Researcher: How does an antibody grip a site where greasy helical side chains lie beside loops offering polar groups and bare backbone? That is the problem posed by this Cro-like protein, and the binder is an Fv, numbered sequentially along each chain.

The target sequence: MTFNVNRLKAERIAANMTQEEVAERLGKKRTWYAKKESGITNVGVDDLAAIASVLNVTDVSIFFTKNVPETQHLYKKE

The starting design: VH: EVQLVQSGAEVKKPGESLKISCKGSGYIFIFYFIGWVRQMPGKGLEWMGMIFPVTSETYYSEKFKVQVTISADKSISTAYLQWSSLKASDTAMYYCARSENFFKIYYAYWGQGTLVTVSS VL: DIVMTQTPLSLSVTPGQPASISCRSSQSLLNSDGKNLLHWYLQKPGQSPQLLIYEASNRFSGVPDRFSGSGSGTDFTLKISRVEAEDVGVYYCMQTLQVPFTFGQGTKVEIK

Predicted structure:
């Protein structure tokens, strides 16, 4: 099971919001949000809950792939 | 404060069904794996399986895959471990445990354990 | 399945002396992100297990600095620099590189 950053971007675009608009609603800088969406920094649990609320996503399972993991899931290699 | 509170001790006979529970509080339940760990009397820890509640995806040790069912009810922040037909060899302490987060799946928080005794 | 082998299985230590526990895995626990997915737990008598060390060498919050973890690949060590009475219990290593997750057999630490 892995977190899908591409779904994060898709839902923001579907909500007709810029990265800056999402960041402002979260009390964050655009660059902070951009790093989450690109996978440079991990999306924390509280961050995901807040972003989902801003994007009006009620079914947060859409952010996770349903592949059976053999190992830890990663956004990017660290 | 993160808490995992398990249901009380059970005394059962072989062939009976059982469903024990693990209620999470103090965190957003659906975003953390809940694992189940068995400890037979005087023995070590055995990983049985886990669930990711937001997706309901389950993972099992092959040893336990056909013997137990792992499930969750997101509306009450509760994970379950259940048997359709208990055996005397199921006598053990059962722990639930929560992962650190959804990408670091080692168990940072543990329930108090549920003692299950199965005897004639 | 990844087999985890702990040595020794039992350890009797004079208070204030160091203790060392070895954990060996049947295959490398080094993940593609460079982290070793090996963790150490303590189960004190009558209690639930508690996390001590995650990812080979990181102390979990609230764990005293007399506990340290080291190692990489297949060989890992937990050290207690000065054993105290409250450190009595059974220590387990656990891998989370792949399902099924597996524990070592446990190392019982006693005060003599």
């Amino acid at each position: 099971m892995t977190f899908n950053v591409n779904r994060l971007k898709a839902e923001r675009i579907a909500a007709n919001m810029t990265q800056e608009e999402v960041a402002e609603r979260l009390g964050k800088k655009r660059t902070w949000y951009a790093k989450k969406e690109s996978g440079i920094t991990n999306v924390g649990v509280d961050d995901l809950a807040a972003i989902a609320s801003v994007l009006n996503v009620t079914d947060v399972s859409i952010f996770f792939t349903k592949n059976v993991p053999e190992t830890q899931h990663l956004y990017k290699k660290e | 404060e993160v808490q995992l509170v398990q249901s009380g001790a059970e005394v059962k006979k072989p062939g009976e069904s059982l469903k024990i529970s693990c209620k999470g509080s103090g965190y957003i339940f659906i975003f953390y794996f809940i694992g189940w760990v068995r400890q037979m009397p005087g023995k070590g820890l055995e990983w049985m399986g886990m669930i990711f509640p937001v997706t309901s995806e389950t993972y099992y040790s092959e040893k336990f895959k056909v013997q137990v069912t792992i499930s969750a009810d997101k509306s009450i922040s509760t994970a379950y471990l259940q048997w359709s037909s208990l055996k005397a060899s199921d006598t053990a302490m059962y722990y639930c445990a929560r992962s650190e987060n959804f990408f670091k799946i080692y168990y940072a928080y543990w329930g108090q354990g549920t003692l299950v005794t199965v005897s004639s | 399945d990844i087999v985890m082998t702990q040595t020794p299985l039992s350890l009797s230590v004079t208070p204030g002396q160091p203790a060392s526990i070895s954990c060996r895995s049947s295959q490398s626990l080094l993940n593609s992100d460079g982290k070793n997915l090996l963790h150490w737990y303590l189960q004190k008598p009558g209690q639930s297990p508690q996390l001590l060390i995650y990812e080979a060498s990181n102390r979990f919050s609230g764990v005293p600095d007399r506990f340290s973890g080291s190692g990489s690949g297949t060989d890992f060590t937990l050290k207690i620099s000065r054993v105290e009475a409250e450190d009595v219990g059974v220590y387990y290593c656990m891998q989370t590189l792949q399902v099924p997750f597996t524990f070592g057999q446990g190392t019982k630490v006693e005060i003599k």

Modeller: It has to cover the nonpolar surface without stranding polar groups away from water. Every structure and binding effect discussed here is computed, with none measured. Each candidate is compared with the template, meaning the best design so far.

Researcher: Does heavy E57D compromise binding relative to the starting template?

Modeller: No, it is predicted to match it. Aspartate keeps the negative charge on a shorter side chain and still lies against target M1, although the pose shifts. The extra reach of glutamate seems dispensable here. The template stays as it is.

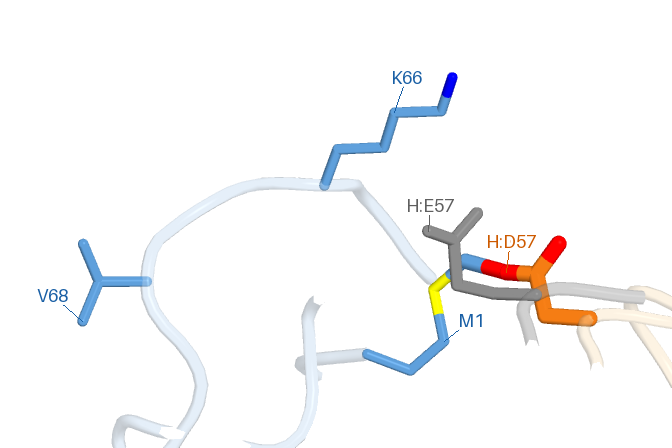
Heavy E57D, with the old side chain gray, the new one orange, and target M1, K66 and V68 blue. Throughout, dashed lines are the polar contacts of just the one model drawn; the discussion ignores those that don't recur across predictions.

Researcher: Where does the light L97F candidate land?

Modeller: On par with the template, by prediction. Leucine only grazes target Q72, and phenylalanine finds no lasting partner. The position probably lies too near the edge for the added bulk to matter, and the change is not kept.

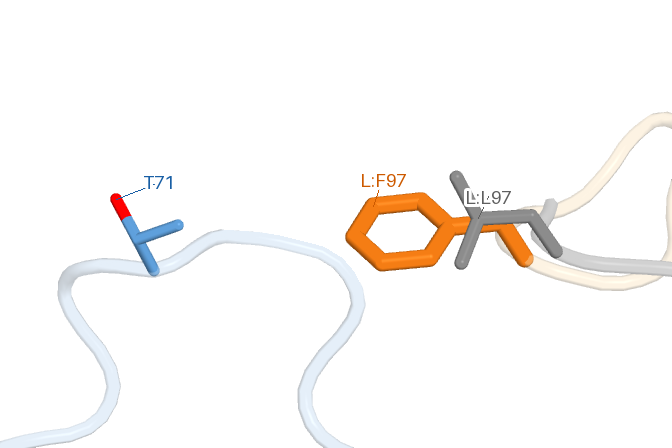
Light L97F, shown with target T71.

Researcher: With heavy V54D and light L37I, is binding tightened or loosened?

Modeller: Greatly loosened, by the look of the prediction. In the template, heavy V54 nestles against target V60, S61 and F64, and light L37 meets target Q72. The candidate has no reliable pose. Pressing a carboxylate against a mostly nonpolar patch could be costly, but the two changes cannot be separated.

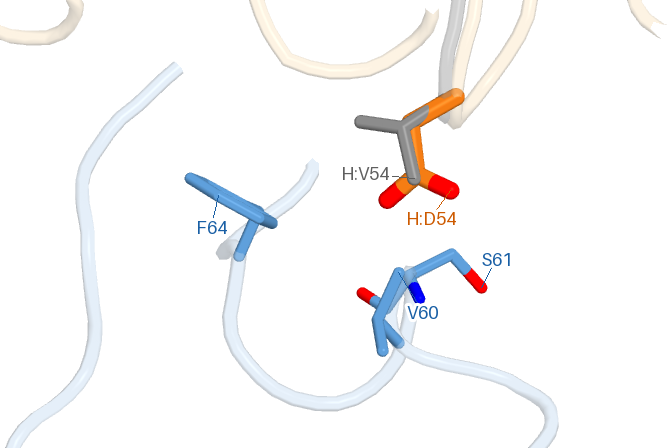
Heavy V54D laid onto the earlier design's pose, with target V60, S61 and F64.

Researcher: Imagine a binder that differs from the template only by heavy F52V. How would its affinity compare?

Modeller: Much lower affinity is expected. The phenylalanine ring rests on target M1 and F64, and with valine the binder cannot be placed with confidence. A small branched side chain probably cannot span both partners.

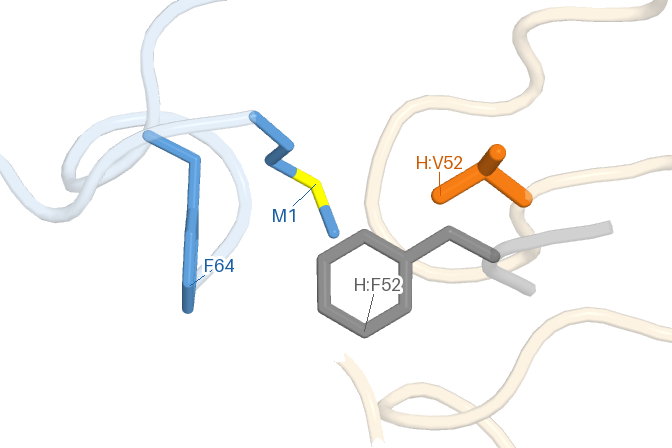
Heavy F52V beside target M1 and F64.

Researcher: Does binding survive heavy F31Y, heavy V54L and light Q98K intact?

Modeller: No, it is predicted to weaken. Heavy F31 sits among target V45, L48, A49, V60 and F64, sharing the last two with heavy V54, while light Q98 has no stable contact. An added hydroxyl or a longer aliphatic group might fit that surface poorly, but the new pose is too uncertain to tell.

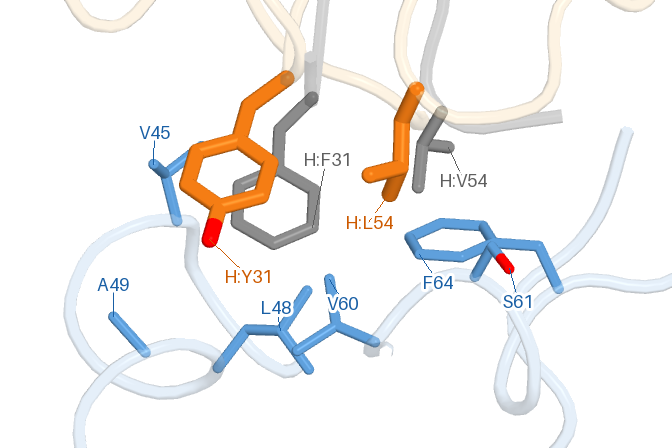
Heavy F31Y and V54L, with target V45, L48, A49, V60, S61 and F64.

Researcher: Do heavy F31L and heavy Y59V compromise binding?

Modeller: No, modelled binding is about the same. Leucine holds target V45, L48 and F64 but gives up A49 and V60, and valine loses the tyrosine's contact with target V68. The pose shifts, and heavy F103 leaves target Y75. Heavy position 31 apparently can do without a ring. We still have the starting template.

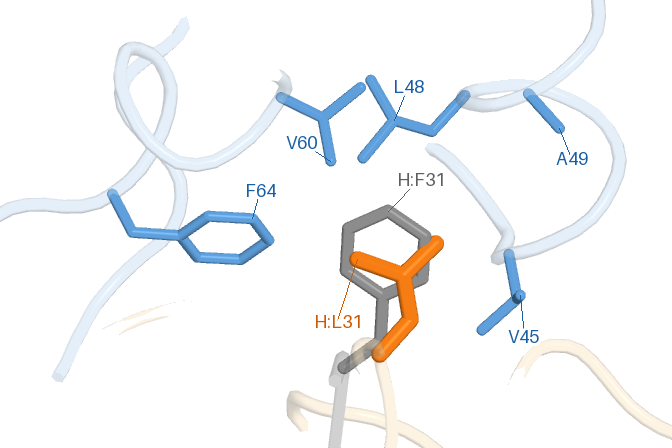
Heavy F31L among target V45, L48, A49, V60 and F64.

Researcher: Where does the candidate with heavy T55I and heavy N101D land?

Modeller: Above the template, in the prediction, so both changes carry forward. In CDR-H2, threonine touches target M1 and F64; isoleucine adds target S61 and K66, with a backbone hydrogen bond to the latter. In CDR-H3, asparagine only brushes target V45, whereas aspartate settles against it and hydrogen bonds to its backbone.

Elsewhere, heavy E57 gains hydrogen bonds to the backbone of target M1 and N67, heavy F102 reaches target M1, and heavy F31 loses target F64. Broader packing and polar anchoring may both help, though neither change is isolated.

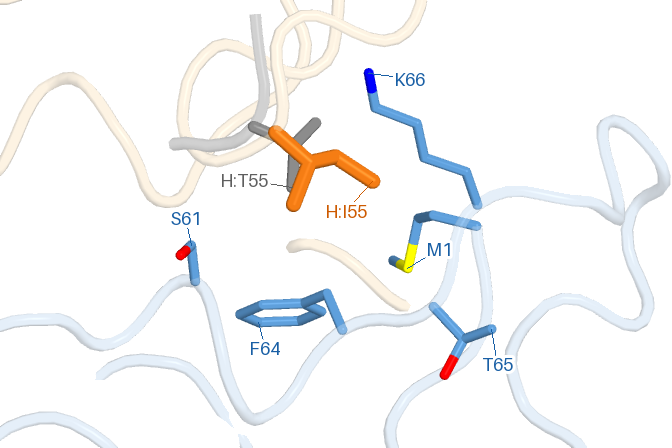
Heavy T55I, with target M1, S61, F64, T65 and K66.

Researcher: With heavy F31L, V54H and E57D, is binding tightened or loosened?

Modeller: Sharply loosened, as computed. No dependable pose remains to replace the template's packing at heavy 31 and 54 or its hydrogen bonds from heavy 57. Heavy F31L and E57D are each tolerated in earlier candidates, so suspicion falls on the larger, polar histidine facing target V60, S61 and F64, although the template now differs.

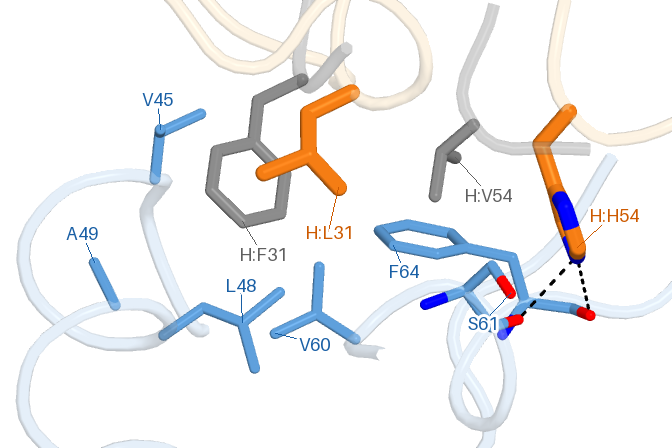
Heavy F31L and V54H, with target V45, L48, A49, V60, S61 and F64.

Researcher: Suppose only heavy Y32W and heavy V54I are added to the template. How would affinity compare?

Modeller: It is predicted to be far lower. Heavy Y32 leans on target V45, and heavy V54 on target V60, S61 and F64. Both replacements are bulkier, so crowding is plausible, but there is no trustworthy pose to show where.

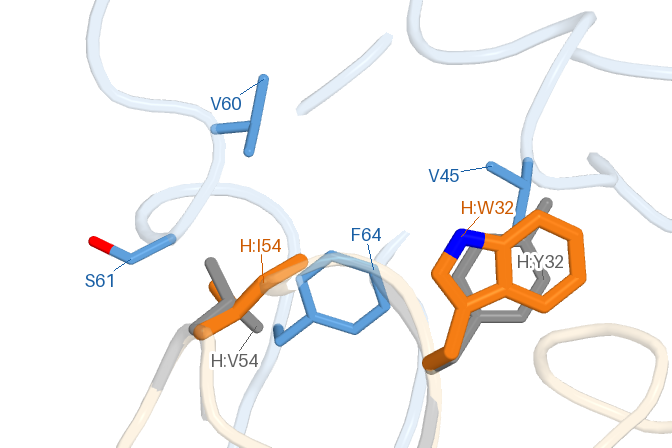
Heavy V54I and Y32W, with target V45, V60, S61 and F64.

Researcher: Does binding survive heavy F31I and heavy E57D intact?

Modeller: Yes, and it is predicted to improve, making this the template. Isoleucine touches target V45 and F64, where phenylalanine has V45, L48 and V60. Aspartate preserves glutamate's hydrogen bonds to the backbone of target M1 and N67 and its packing against M1 and K66. Heavy V54 loses target V60, and heavy I55 loses both target M1 and its hydrogen bond to target K66. These contacts do not explain the gain.

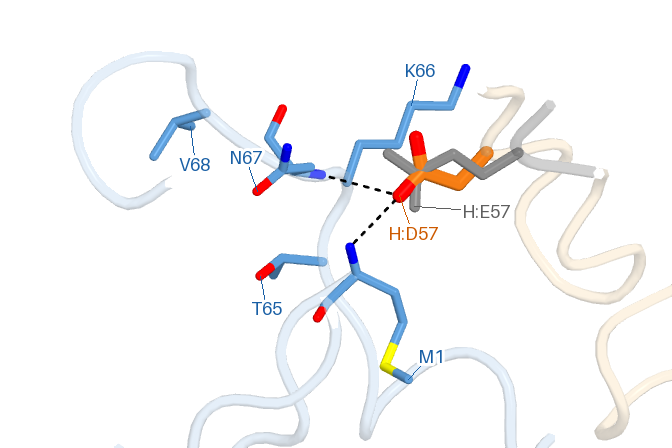
Heavy E57D, with target M1, T65, K66, N67 and V68.

Researcher: Do heavy I55D and heavy F103Y compromise binding?

Modeller: Yes, severely, according to the prediction. In the template, heavy I55 covers target S61, F64 and K66, and heavy F103 lies along target N42, V43, G44 and Y75. The candidate's placement is unresolved. A charge beside target F64 is the harsher change chemically, but this pair cannot assign the blame.

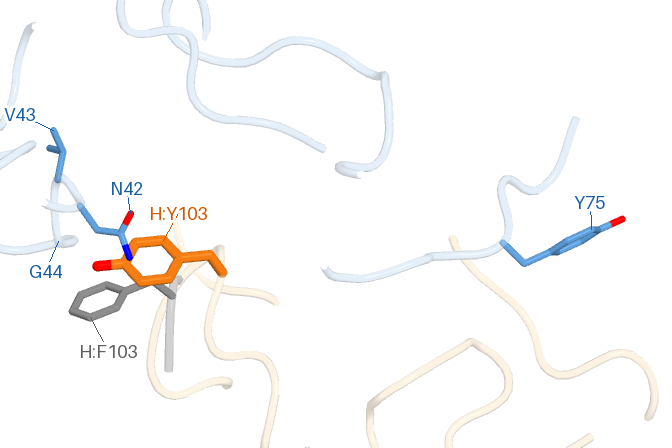
Heavy F103Y, with target N42, V43, G44 and Y75.

Researcher: Where does heavy F52W land?

Modeller: Far below the template in predicted binding. Phenylalanine's fit against target M1 and F64 gives way to no convincing pose. Since valine also fares badly, this spot seems to need a particular size and shape, with tryptophan probably too large.

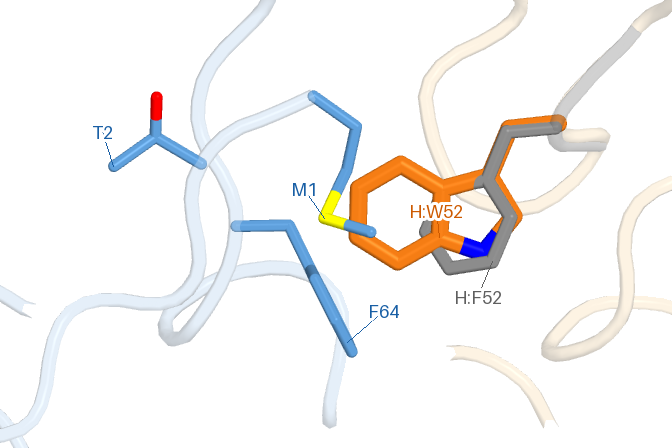
Heavy F52W laid onto the earlier design's pose, with target M1, T2 and F64.

Researcher: With heavy Y32H, F33V and D57R, is binding tightened or loosened?

Modeller: Much loosened, going by the prediction, with no settled pose. Heavy Y32 and F33 ordinarily touch target V45 and M1 respectively, while heavy D57 bonds to target backbone. Smaller side chains may lose packing, and arginine would bring positive charge near target K66. Any of these could contribute.

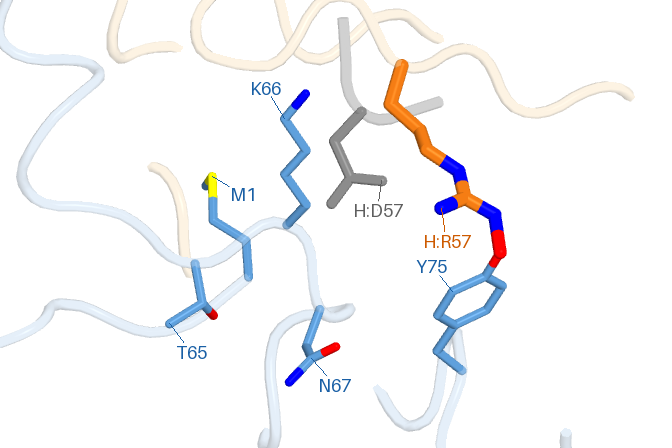
Heavy D57R, with target M1, T65, K66, N67 and Y75.

Researcher: Imagine the template with just heavy I31Y and heavy D57T. How would its affinity compare?

Modeller: Far lower, as modelled. In a shifted pose, tyrosine keeps target V45 and trades F64 for L48, A49 and V60. Heavy V54 regains target V60, while heavy F102 loses target V43. Threonine merely skims target K66, without aspartate's hydrogen bonds to the backbone of M1 and N67. Losing those anchors may be the cost, or the tyrosine hydroxyl may suit its greasy surroundings poorly.

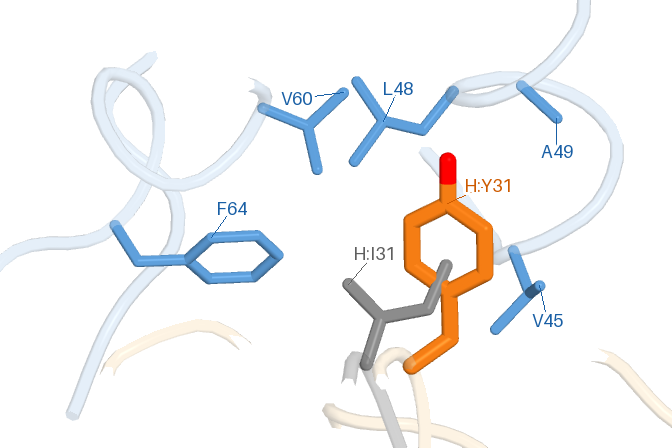
Heavy I31Y among target V45, L48, A49, V60 and F64.

Researcher: Does binding survive heavy I55L intact?

Modeller: No, it is expected to weaken greatly. Leucine keeps target F64 and K66 but swaps S61 for T65, and the pose moves. Heavy D57 gains a salt bridge with target K66 yet loses its bonds to the backbone of M1 and N67, and heavy D101 leaves target G44. Moving a single branch point seems enough to pull neighbouring anchors out of register, and the salt bridge evidently does not compensate.

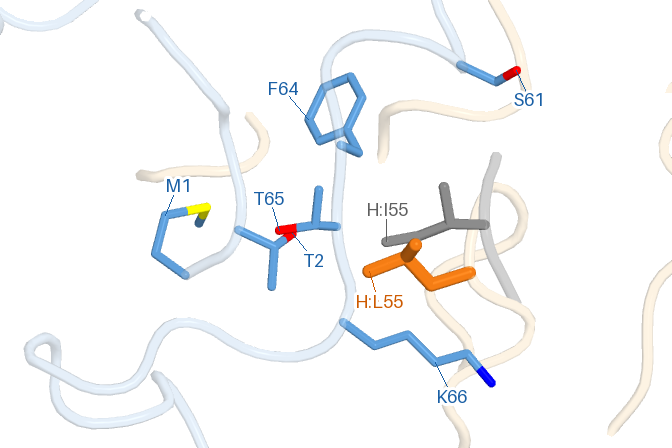
Heavy I55L, with target M1, T2, S61, F64, T65 and K66.

Researcher: Do heavy I31M, S56D and F103T compromise binding?

Modeller: No, they are a predicted improvement, and all three enter the template. Methionine reaches target V45, L48 and V60, in place of isoleucine's V45 and F64. Heavy 56 goes from grazing target K66 to making a backbone hydrogen bond with it, and heavy I55 recovers target M1. Threonine keeps only target Y75, releasing N42, V43 and G44. Methionine's flexibility or an acid near the lysine may outweigh that loss, but the credit belongs to the set.

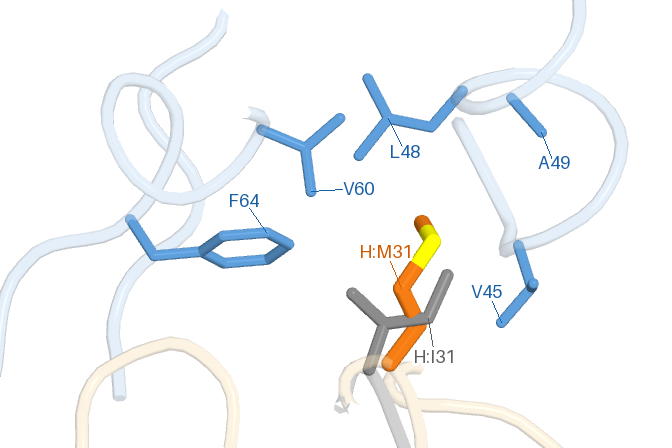
Heavy I31M among target V45, L48, A49, V60 and F64.

Researcher: Where does heavy T103Y land?

Modeller: Above the template, by prediction, and it is kept. Threonine touches target Y75, whereas tyrosine lies along target N42, V43 and G44. Heavy Y59 loses a hydrogen bond to target N67. Because this change stands alone, it suggests that a broad ring covers that loop better, glycine leaving its backbone open to close approach.

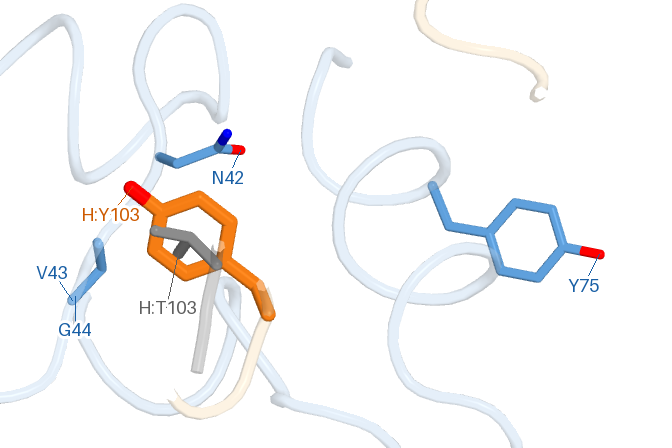
Heavy T103Y, with target N42, V43, G44 and Y75.

Researcher: Which design comes out best overall?

Modeller: That last candidate, carrying heavy F31M, T55I, S56D, E57D, N101D and F103Y relative to the start. It is predicted to bind far better than the starting design, with a confidently modelled interface.

Its sequence: VH: EVQLVQSGAEVKKPGESLKISCKGSGYIFIMYFIGWVRQMPGKGLEWMGMIFPVIDDTYYSEKFKVQVTISADKSISTAYLQWSSLKASDTAMYYCARSEDFYKIYYAYWGQGTLVTVSS VL: DIVMTQTPLSLSVTPGQPASISCRSSQSLLNSDGKNLLHWYLQKPGQSPQLLIYEASNRFSGVPDRFSGSGSGTDFTLKISRVEAEDVGVYYCMQTLQVPFTFGQGTKVEIK

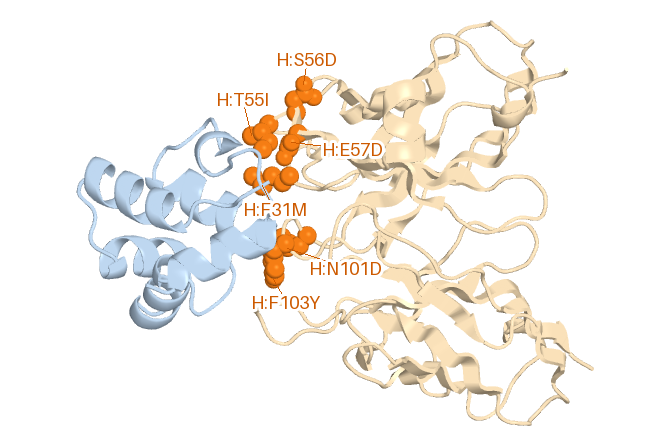
The whole final complex, with the target pale blue, the binder pale orange, and side chains that differ from the start as orange spheres.

Researcher: So what does this target want from a binder?

Modeller: The predictions favor closely fitted nonpolar side chains from the heavy chain. Heavy F52, V54 and I55 gather around target F64, and heavy F102, never varied, spans target M1, F3, V43, G44, V45, L48 and F64. Heavy Y32 and F33 cover target V45 and M1. Heavy 31 accepts several nonpolar shapes, with methionine in the best design, and heavy 103 prefers tyrosine to threonine. Around this core, they favor short acids that hydrogen bond to target backbone: heavy D57 at target M1 and heavy D101 at target V45.

They argue most directly against resizing heavy F52 or putting leucine at heavy 55. Replacing heavy V54 also looks risky, as do tyrosine at heavy 31, aspartate at heavy 55, and arginine or threonine at heavy 57, though these appear only alongside other changes. Around target F64, predicted binding seems to depend on exact shape as much as on greasiness.